Mutations in an antibody Fv directed at the bacterial mRNA interferase RelE

RelE target sequence: MSYRINIEKTAVKKLKKLPQLEQKRIGKKLRELEQNPRPRDCKKLKGETNLYRIRSGNYRVIYSIQDAELIVLVIRVGHRSSIYE

Starting Fv: VH: EVQLVESGGGLVQPGGSLRLSCAASGLTLSYDSMSWVRQAPGKGLEWVSVFLSNGDTNNADSVKGRFTISRDNSKNTLYLQMNSLRAEDTAVYYCARNSVSIGFDVWGQGTTVTVSS VL: DIQMTQSPSSLSASVGDRVTITCRASQSDSSWLNWYQQKPGKAPKLLIYADDTLQSGVPSRFSGSGSGTDFTLTISSLQPEDFAIYYCQESNFVLGRFTFGPGTKVDIK

Folding the sequences together gives this model.
Amino acid sequence: MSYRINIEKTAVKKLKKLPQLEQKRIGKKLRELEQNPRPRDCKKLKGETNLYRIRSGNYRVIYSIQDAELIVLVIRVGHRSSIYE
Amino acid sequence: EVQLVESGGGLVQPGGSLRLSCAASGLTLSYDSMSWVRQAPGKGLEWVSVFLSNGDTNNADSVKGRFTISRDNSKNTLYLQMNSLRAEDTAVYYCARNSVSIGFDVWGQGTTVTVSS
Amino acid sequence: DIQMTQSPSSLSASVGDRVTITCRASQSDSSWLNWYQQKPGKAPKLLIYADDTLQSGVPSRFSGSGSGTDFTLTISSLQPEDFAIYYCQESNFVLGRFTFGPGTKVDIK
Repeated sequence: MSYRINIEKTAVKKLKKLPQLEQKRIGKKLRELEQNPRPRDCKKLKGETNLYRIRSGNYRVIYSIQDAELIVLVIRVGHRSSIYE
Repeated sequence: EVQLVESGGGLVQPGGSLRLSCAASGLTLSYDSMSWVRQAPGKGLEWVSVFLSNGDTNNADSVKGRFTISRDNSKNTLYLQMNSLRAEDTAVYYCARNSVSIGFDVWGQGTTVTVSS
Repeated sequence: DIQMTQSPSSLSASVGDRVTITCRASQSDSSWLNWYQQKPGKAPKLLIYADDTLQSGVPSRFSGSGSGTDFTLTISSLQPEDFAIYYCQESNFVLGRFTFGPGTKVDIK
């Protein structure tokens, strides 16, 4: 069962500002979510329904899972020091 | 099963217009990024235009200002409006799905556009 | 702008041969490299995505490798059905930009 990955416009803008190597690393992790939207290194965010976080080095990706539609929506991308604000 | 079917190709004179259609089944277009890719006779593949899943679009420089990609979600159909057609636009036009906007994993069989006087 | 080259432009090989095709991007960016096979009169078929990941349903004799600006598609033991044109393609999903290489024709010797 394969999920489709959608990326909100604000998350795309943040991705564009990252170093190119980090953009590629994050892209690979997002493709892995197609096969498994809840990998072992994901964390379900406290107080939010269906919001999850994965890591890529010092960067974090916040996404939601819509299991009925088989959709992963990427909402935020940013440095670990500022992404939860 | 995911399937893409192109239509609307034909013979047109230089300066003319055509609208291509790509009917999708087995997927909901509003959830996917979709592209048009063309191939001139005896030539390689050339990406033409994308409609990204977030609603943004982008065109190749060779067709900017002349081609417009659009989507009708109620008909689950992608379009390519081609204006000011030139002989070098002669090609087979493929509709293709982008998986996470990084590759073309589902293709139609193509529709042929011939621009000739 | 990214320019792509492929080498060789064509080759002749026998069934059972190991075939190697290279692809070079003019610069390294955040994009991924994909490989496609195209037979006459048919749409392209995705073989390899994300540099080295085999697409579902593609035989394991196909493999991708490389990084930065230099990439390789390898067919470990050429089969009769592998005679086709092979394209590399650079995909920048953040910018919504895509560039195909010029293709490599693999013919039977």

The site on RelE comprised a strand (Arg4 to Ile7), nearby Glu69 and Ile71, and a helical surface between Lys9 and Gln35 rich in basic residues. Numbering is sequential along each chain; binder residues are marked VH or VL, and unmarked residues belong to RelE. All structures, and every gain, loss or retention of binding, were computed rather than measured. Each step mutated the template, the best design up to that point.

Step 1 combined VH T28P, S30N and N54D, and predicted binding was reduced. Of the original residues, only VH Asn54 had a steady contact, against Lys9. The variant could not be placed reliably, leaving the cause unclear.

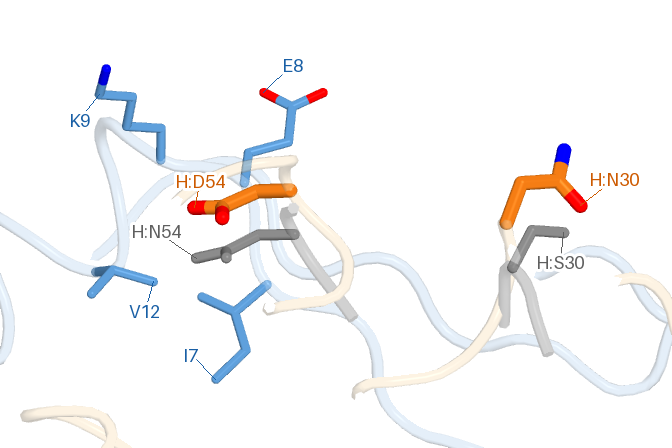
VH N54D and S30N near RelE Ile7, Glu8 and Lys9, with old side chains gray, new ones orange and target residues blue. Each close-up shows one of several predicted models, with close polar atoms joined by dashes; the text goes by what most predictions agree on, which may be fewer bonds.

Step 2, VH L27E, Y31R and D32E, was disfavored by the calculation. VH Tyr31 had rested on Ile71, and VH Asp32 had formed a salt bridge with Arg4. No dependable binding mode emerged, but a new arginine near Arg4 may have been repelled.

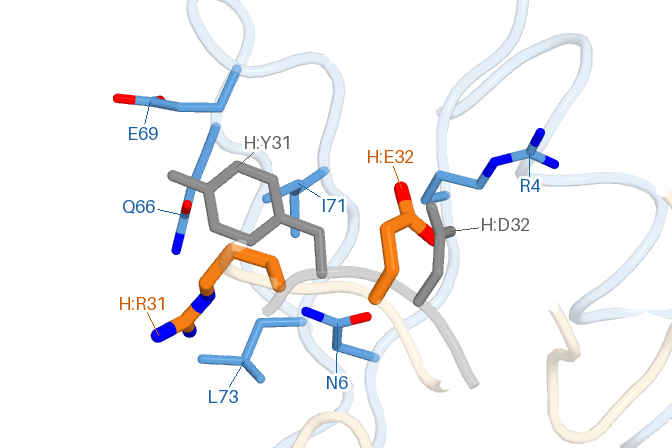
VH Y31R and D32E near RelE Arg4, Glu69 and Ile71.

Step 3 made VH S53L alone, giving what was expected to be a weaker binder. The serine had grazed Ile5, Asn6 and Ile7. Leucine may have been too bulky beside this strand, although its position was uncertain.

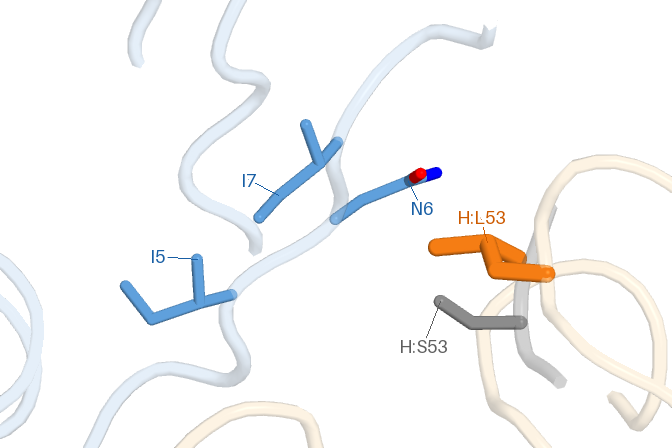
VH S53L beside RelE Ile5, Asn6 and Ile7.

In step 4, VH D32S and D105Y with VL D29T reduced predicted binding. The complex was poorly defined. Removing three carboxylates, including the partner of Arg4, plausibly weakened attraction to this basic surface.

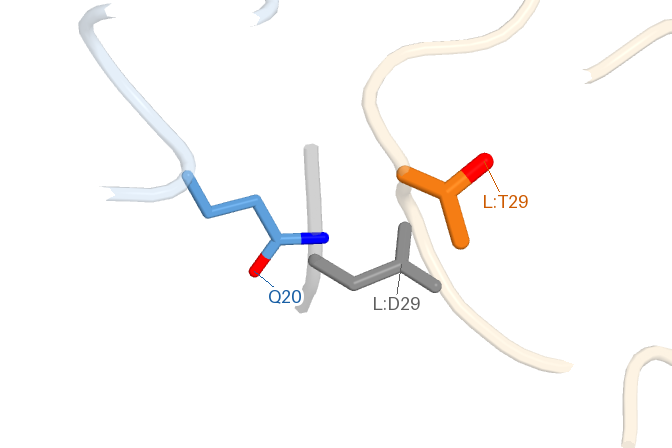
VL D29T near RelE Gln20.

Step 5 introduced VH T28D and D56M with VL S30Y, and the modelled interface deteriorated. VH Asp56 had paired with Lys9, and VL Ser30 had hydrogen-bonded to Gln23. Methionine cannot form that salt bridge and tyrosine may have crowded the helix, but no reliable structure distinguished these explanations.

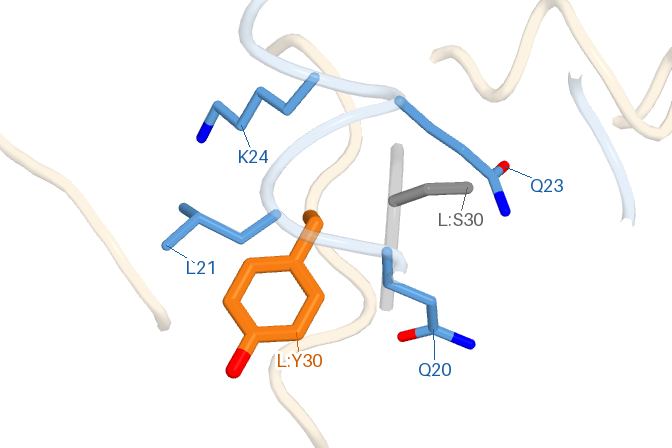
VL S30Y near RelE Gln20, Gln23 and Lys24.

Step 6 comprised VL S30K, D51E and F93A, which the calculation disfavored. VL Phe93 had lain against Ile7 and Gly27, and VL Asp51 had paired with Lys24. The new arrangement was uncertain; lost aromatic surface and added positive charge were both possible causes.

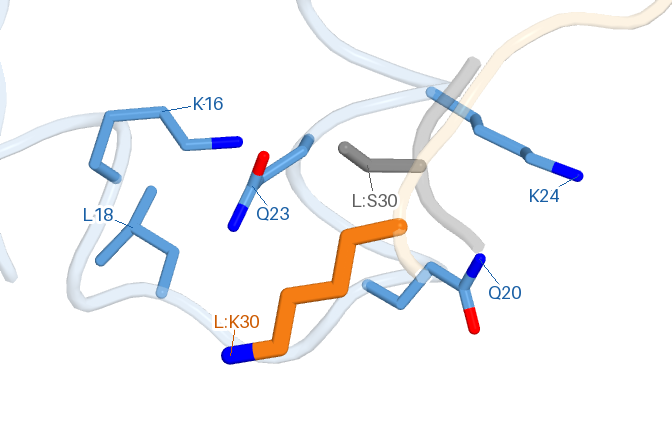
VL S30K near RelE Lys16, Gln20, Gln23 and Lys24.

Step 7 applied VH S101T and VL S30A to the still unaltered starting design, and predicted binding improved. VH Ser101 had lacked a steady contact, whereas threonine lay against Arg31 and hydrogen-bonded to Glu34, perhaps because its methyl group added surface and oriented the hydroxyl. VL Ala30 stayed against Gln20 and Gln23 without the serine's hydrogen bond. The two effects were not separated, and both mutations entered the template.

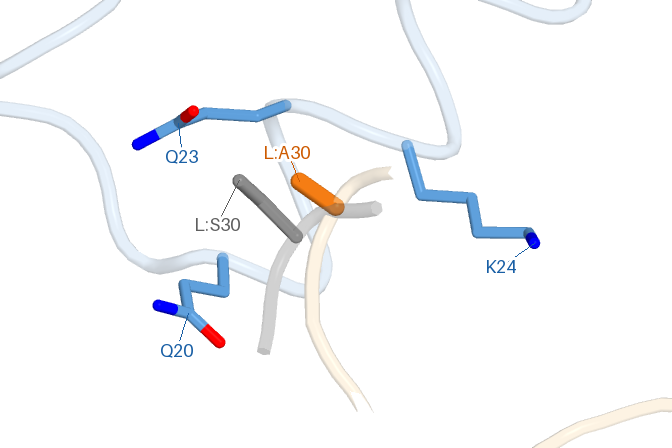
VL S30A beside RelE Gln20, Gln23 and Lys24.

Step 8, VH R97T with VL F93H, sharply reduced predicted binding. VH Arg97 had sat close to the like-charged Arg4. Any relief of repulsion may have been outweighed by putting polar histidine near Ile7, or the arginine may have supported its own loop; the variant's placement was too uncertain to tell.

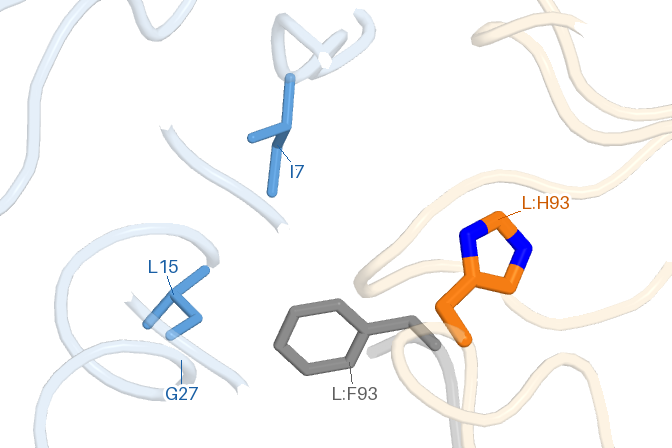
VL F93H near RelE Ile7, Leu15 and Gly27.

Step 9 introduced VL A30K and L95K and was strongly disfavored. VL Ala30 had contacted Gln20 and Gln23, while VL Leu95 had brushed Lys16. No convincing complex formed in the model, possibly because the added lysines faced an already positive surface.

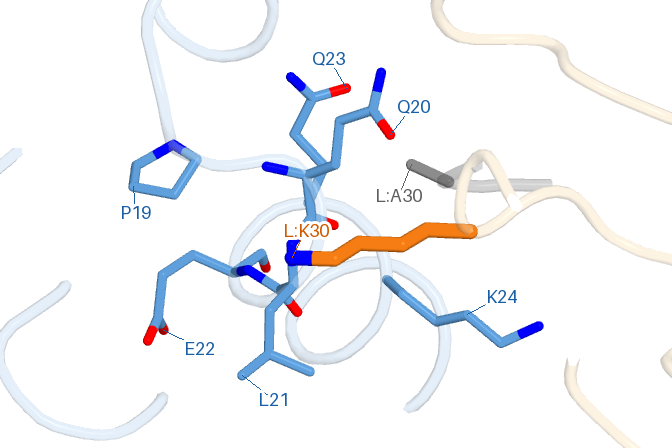
VL A30K, with the variant laid onto the earlier design's pose, near RelE Gln20, Gln23 and Lys24.

With VH S99L, V100G and I102V, the step 10 variant was expected to be a much weaker binder. VH Val100 had covered Ile5 and Ile7, whereas the other two residues had only skimmed Arg4 and Glu34. Loss of that hydrophobic contact was a plausible contributor, though the new geometry was unresolved.

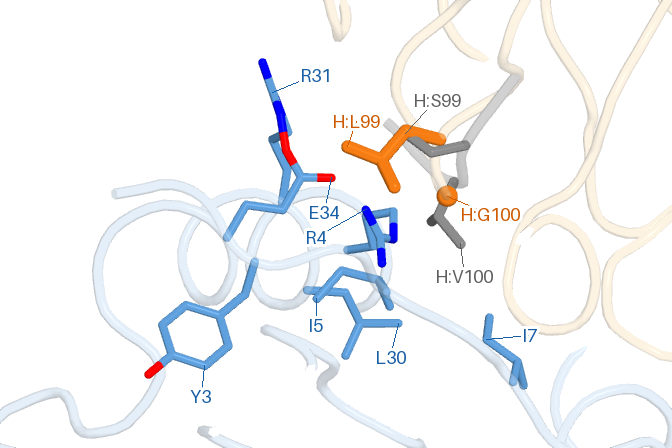
VH S99L and V100G near RelE Arg4, Ile5, Ile7 and Glu34.

Step 11 made the single mutation VH D56N, and the modelled interface deteriorated markedly. Asparagine still touched Lys9 but lost the salt bridge, and VH Ser53 no longer rested against Asn6. Because aspartate and asparagine are nearly the same size, this pointed to a need for the negative charge.

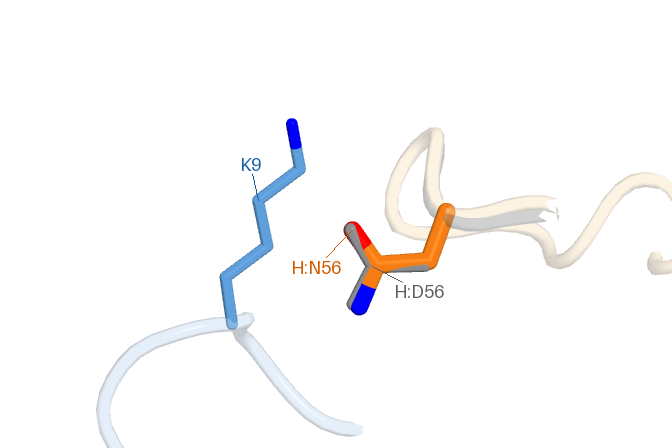
VH D56N beside RelE Lys9.

In step 12, VL D29N, A50M and D51L lowered predicted binding. VL Ala50 had contacted Arg31, partly through a backbone hydrogen bond; methionine met Gly27 instead, and VL Leu51 gave up the salt bridge to Lys24. The Fv shifted, bringing VL Trp32 onto Leu15 and Lys16 and breaking VH hydrogen bonds to Asn6 and Ile7. The new nonpolar contacts apparently did not compensate.

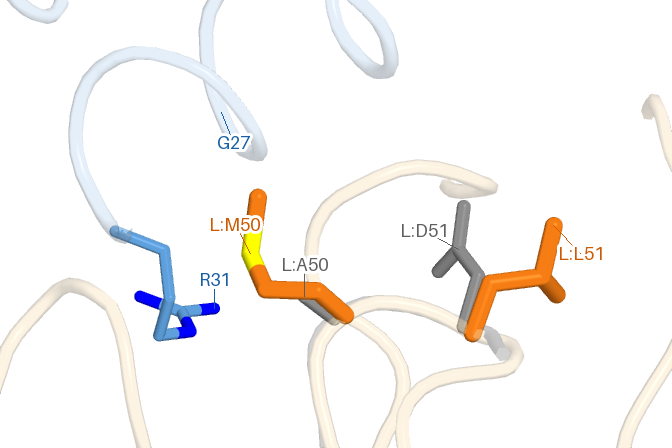
VL A50M and D51L near RelE Gly27 and Arg31, with the old binder laid onto the new pose.

Step 13 combined VH Y31L and D32N with VL A50V, and predicted binding fell steeply. VH Leu31 kept the contact with Ile71 but lost Glu69 and a backbone hydrogen bond to Asn6. VH Asn32 could not form the Arg4 salt bridge, VL Val50 touched Arg31 without the former hydrogen bond, and VH Ser53 lost its packing against Asn6. These losses probably accumulated.

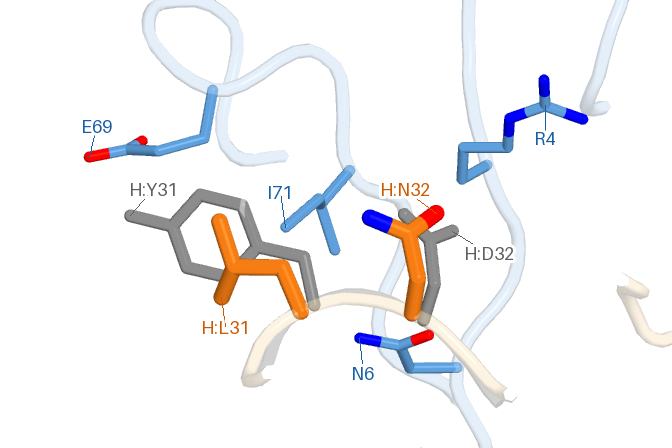
VH Y31L and D32N near RelE Arg4, Asn6, Glu69 and Ile71.

Step 14, VL F93W alone, improved the modelled interface. Tryptophan retained the contacts with Ile7 and Gly27 and also reached Leu15 and Leu30, suggesting that its larger ring filled this hydrophobic patch more completely. It was added to the template.

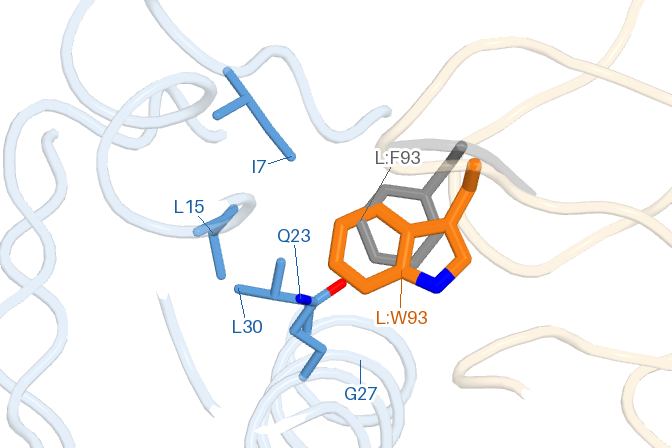
VL F93W among RelE Ile7, Leu15, Gly27 and Leu30.

Step 15 paired VL A30H with VL W93T, and the calculation strongly disfavored it. VL Ala30 had fitted against Gln20 and Gln23, with a backbone hydrogen bond to Gln20. The variant had no trustworthy orientation, but histidine may have crowded that spot, and threonine was probably too small to span the hydrophobic patch.

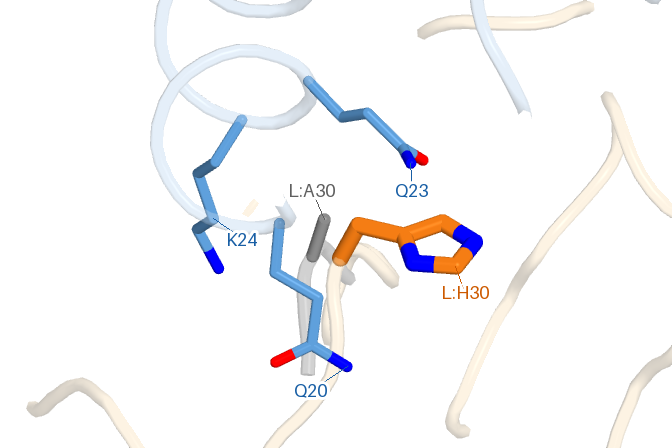
VL A30H near RelE Gln20, Gln23 and Lys24.

Step 16 introduced VH S53A and S99G with VL D29S, yielding what was expected to be a stronger binder. VH Ala53 exchanged a hydrogen bond to Asn6 for packing against it. VH Gly99 only grazed Arg4, and VL Ser29 lightly touched Gln20 and Lys24. These modest changes did not clearly explain the gain, and all three joined the template.

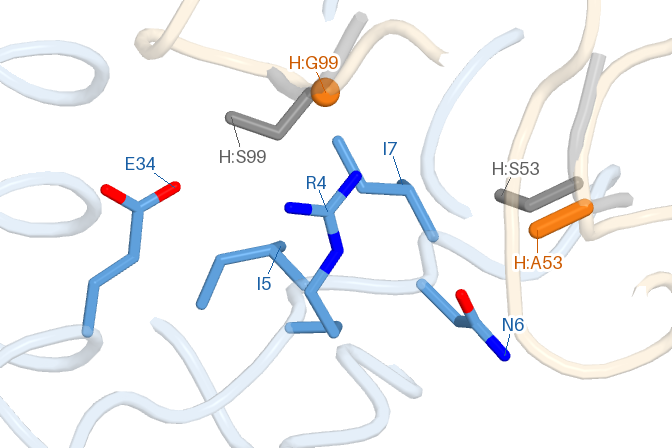
VH S53A and S99G near RelE Arg4, Asn6 and Glu34.

In step 17, VH N98V with VL W32F and R97T left predicted binding essentially unchanged. VH Val98 gained a backbone hydrogen bond to Arg4, while VL Phe32 kept Gly27 but lost Lys28 and Arg31. VL position 97 had no steady contact before or after. Gain and loss may have cancelled, and the template was retained.

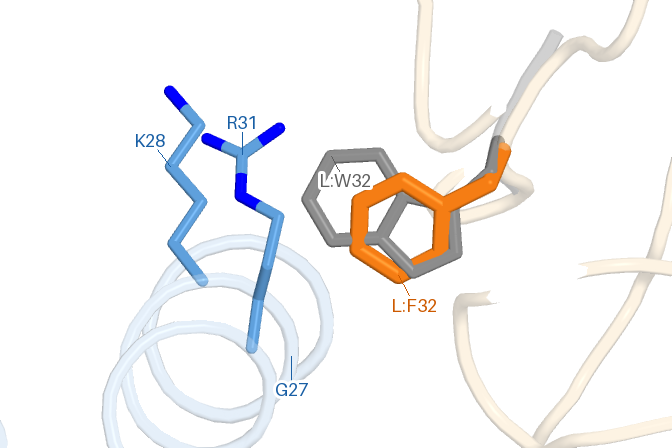
VL W32F beside RelE Gly27, Lys28 and Arg31.

The best design was that of step 16, carrying VH S53A, S99G and S101T and VL D29S, S30A and F93W. Its predicted binding was greatly improved over the start, and its interface was modelled with confidence.

Final Fv: VH: EVQLVESGGGLVQPGGSLRLSCAASGLTLSYDSMSWVRQAPGKGLEWVSVFLANGDTNNADSVKGRFTISRDNSKNTLYLQMNSLRAEDTAVYYCARNGVTIGFDVWGQGTTVTVSS VL: DIQMTQSPSSLSASVGDRVTITCRASQSSASWLNWYQQKPGKAPKLLIYADDTLQSGVPSRFSGSGSGTDFTLTISSLQPEDFAIYYCQESNWVLGRFTFGPGTKVDIK

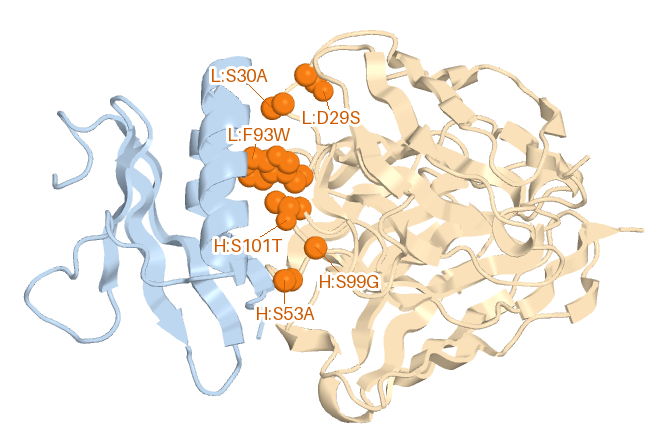
The final complex, with RelE pale blue, the Fv pale orange and side chains differing from the start as orange spheres.

Overall, the predictions favored a hydrophobic center bordered by acidic residues. At the center, VL Trp93 covered Ile7, Leu15, Gly27 and Leu30, and VH Val100 met Ile5 and Ile7. Around it, VH Asp56 paired with Lys9, VH Asp32 and VH Asp105 with Arg4, and VL Asp52 with Arg31. Single mutations supported the large aromatic at VL 93 and the carboxylate at VH 56. Evidence for threonine at VH 101, reaching Arg31 and Glu34, and tyrosine at VH 31, against Glu69 and Ile71, came only from combinations.

Small side chains were favored where the Fv approached RelE closely, at VH 53 and, less certainly, VL 30 and VL 50. The calculations argued against adding bulk at those positions, shrinking VL 93 or VH 100, neutralizing the salt-bridging aspartates, or presenting further positive charge to this basic surface.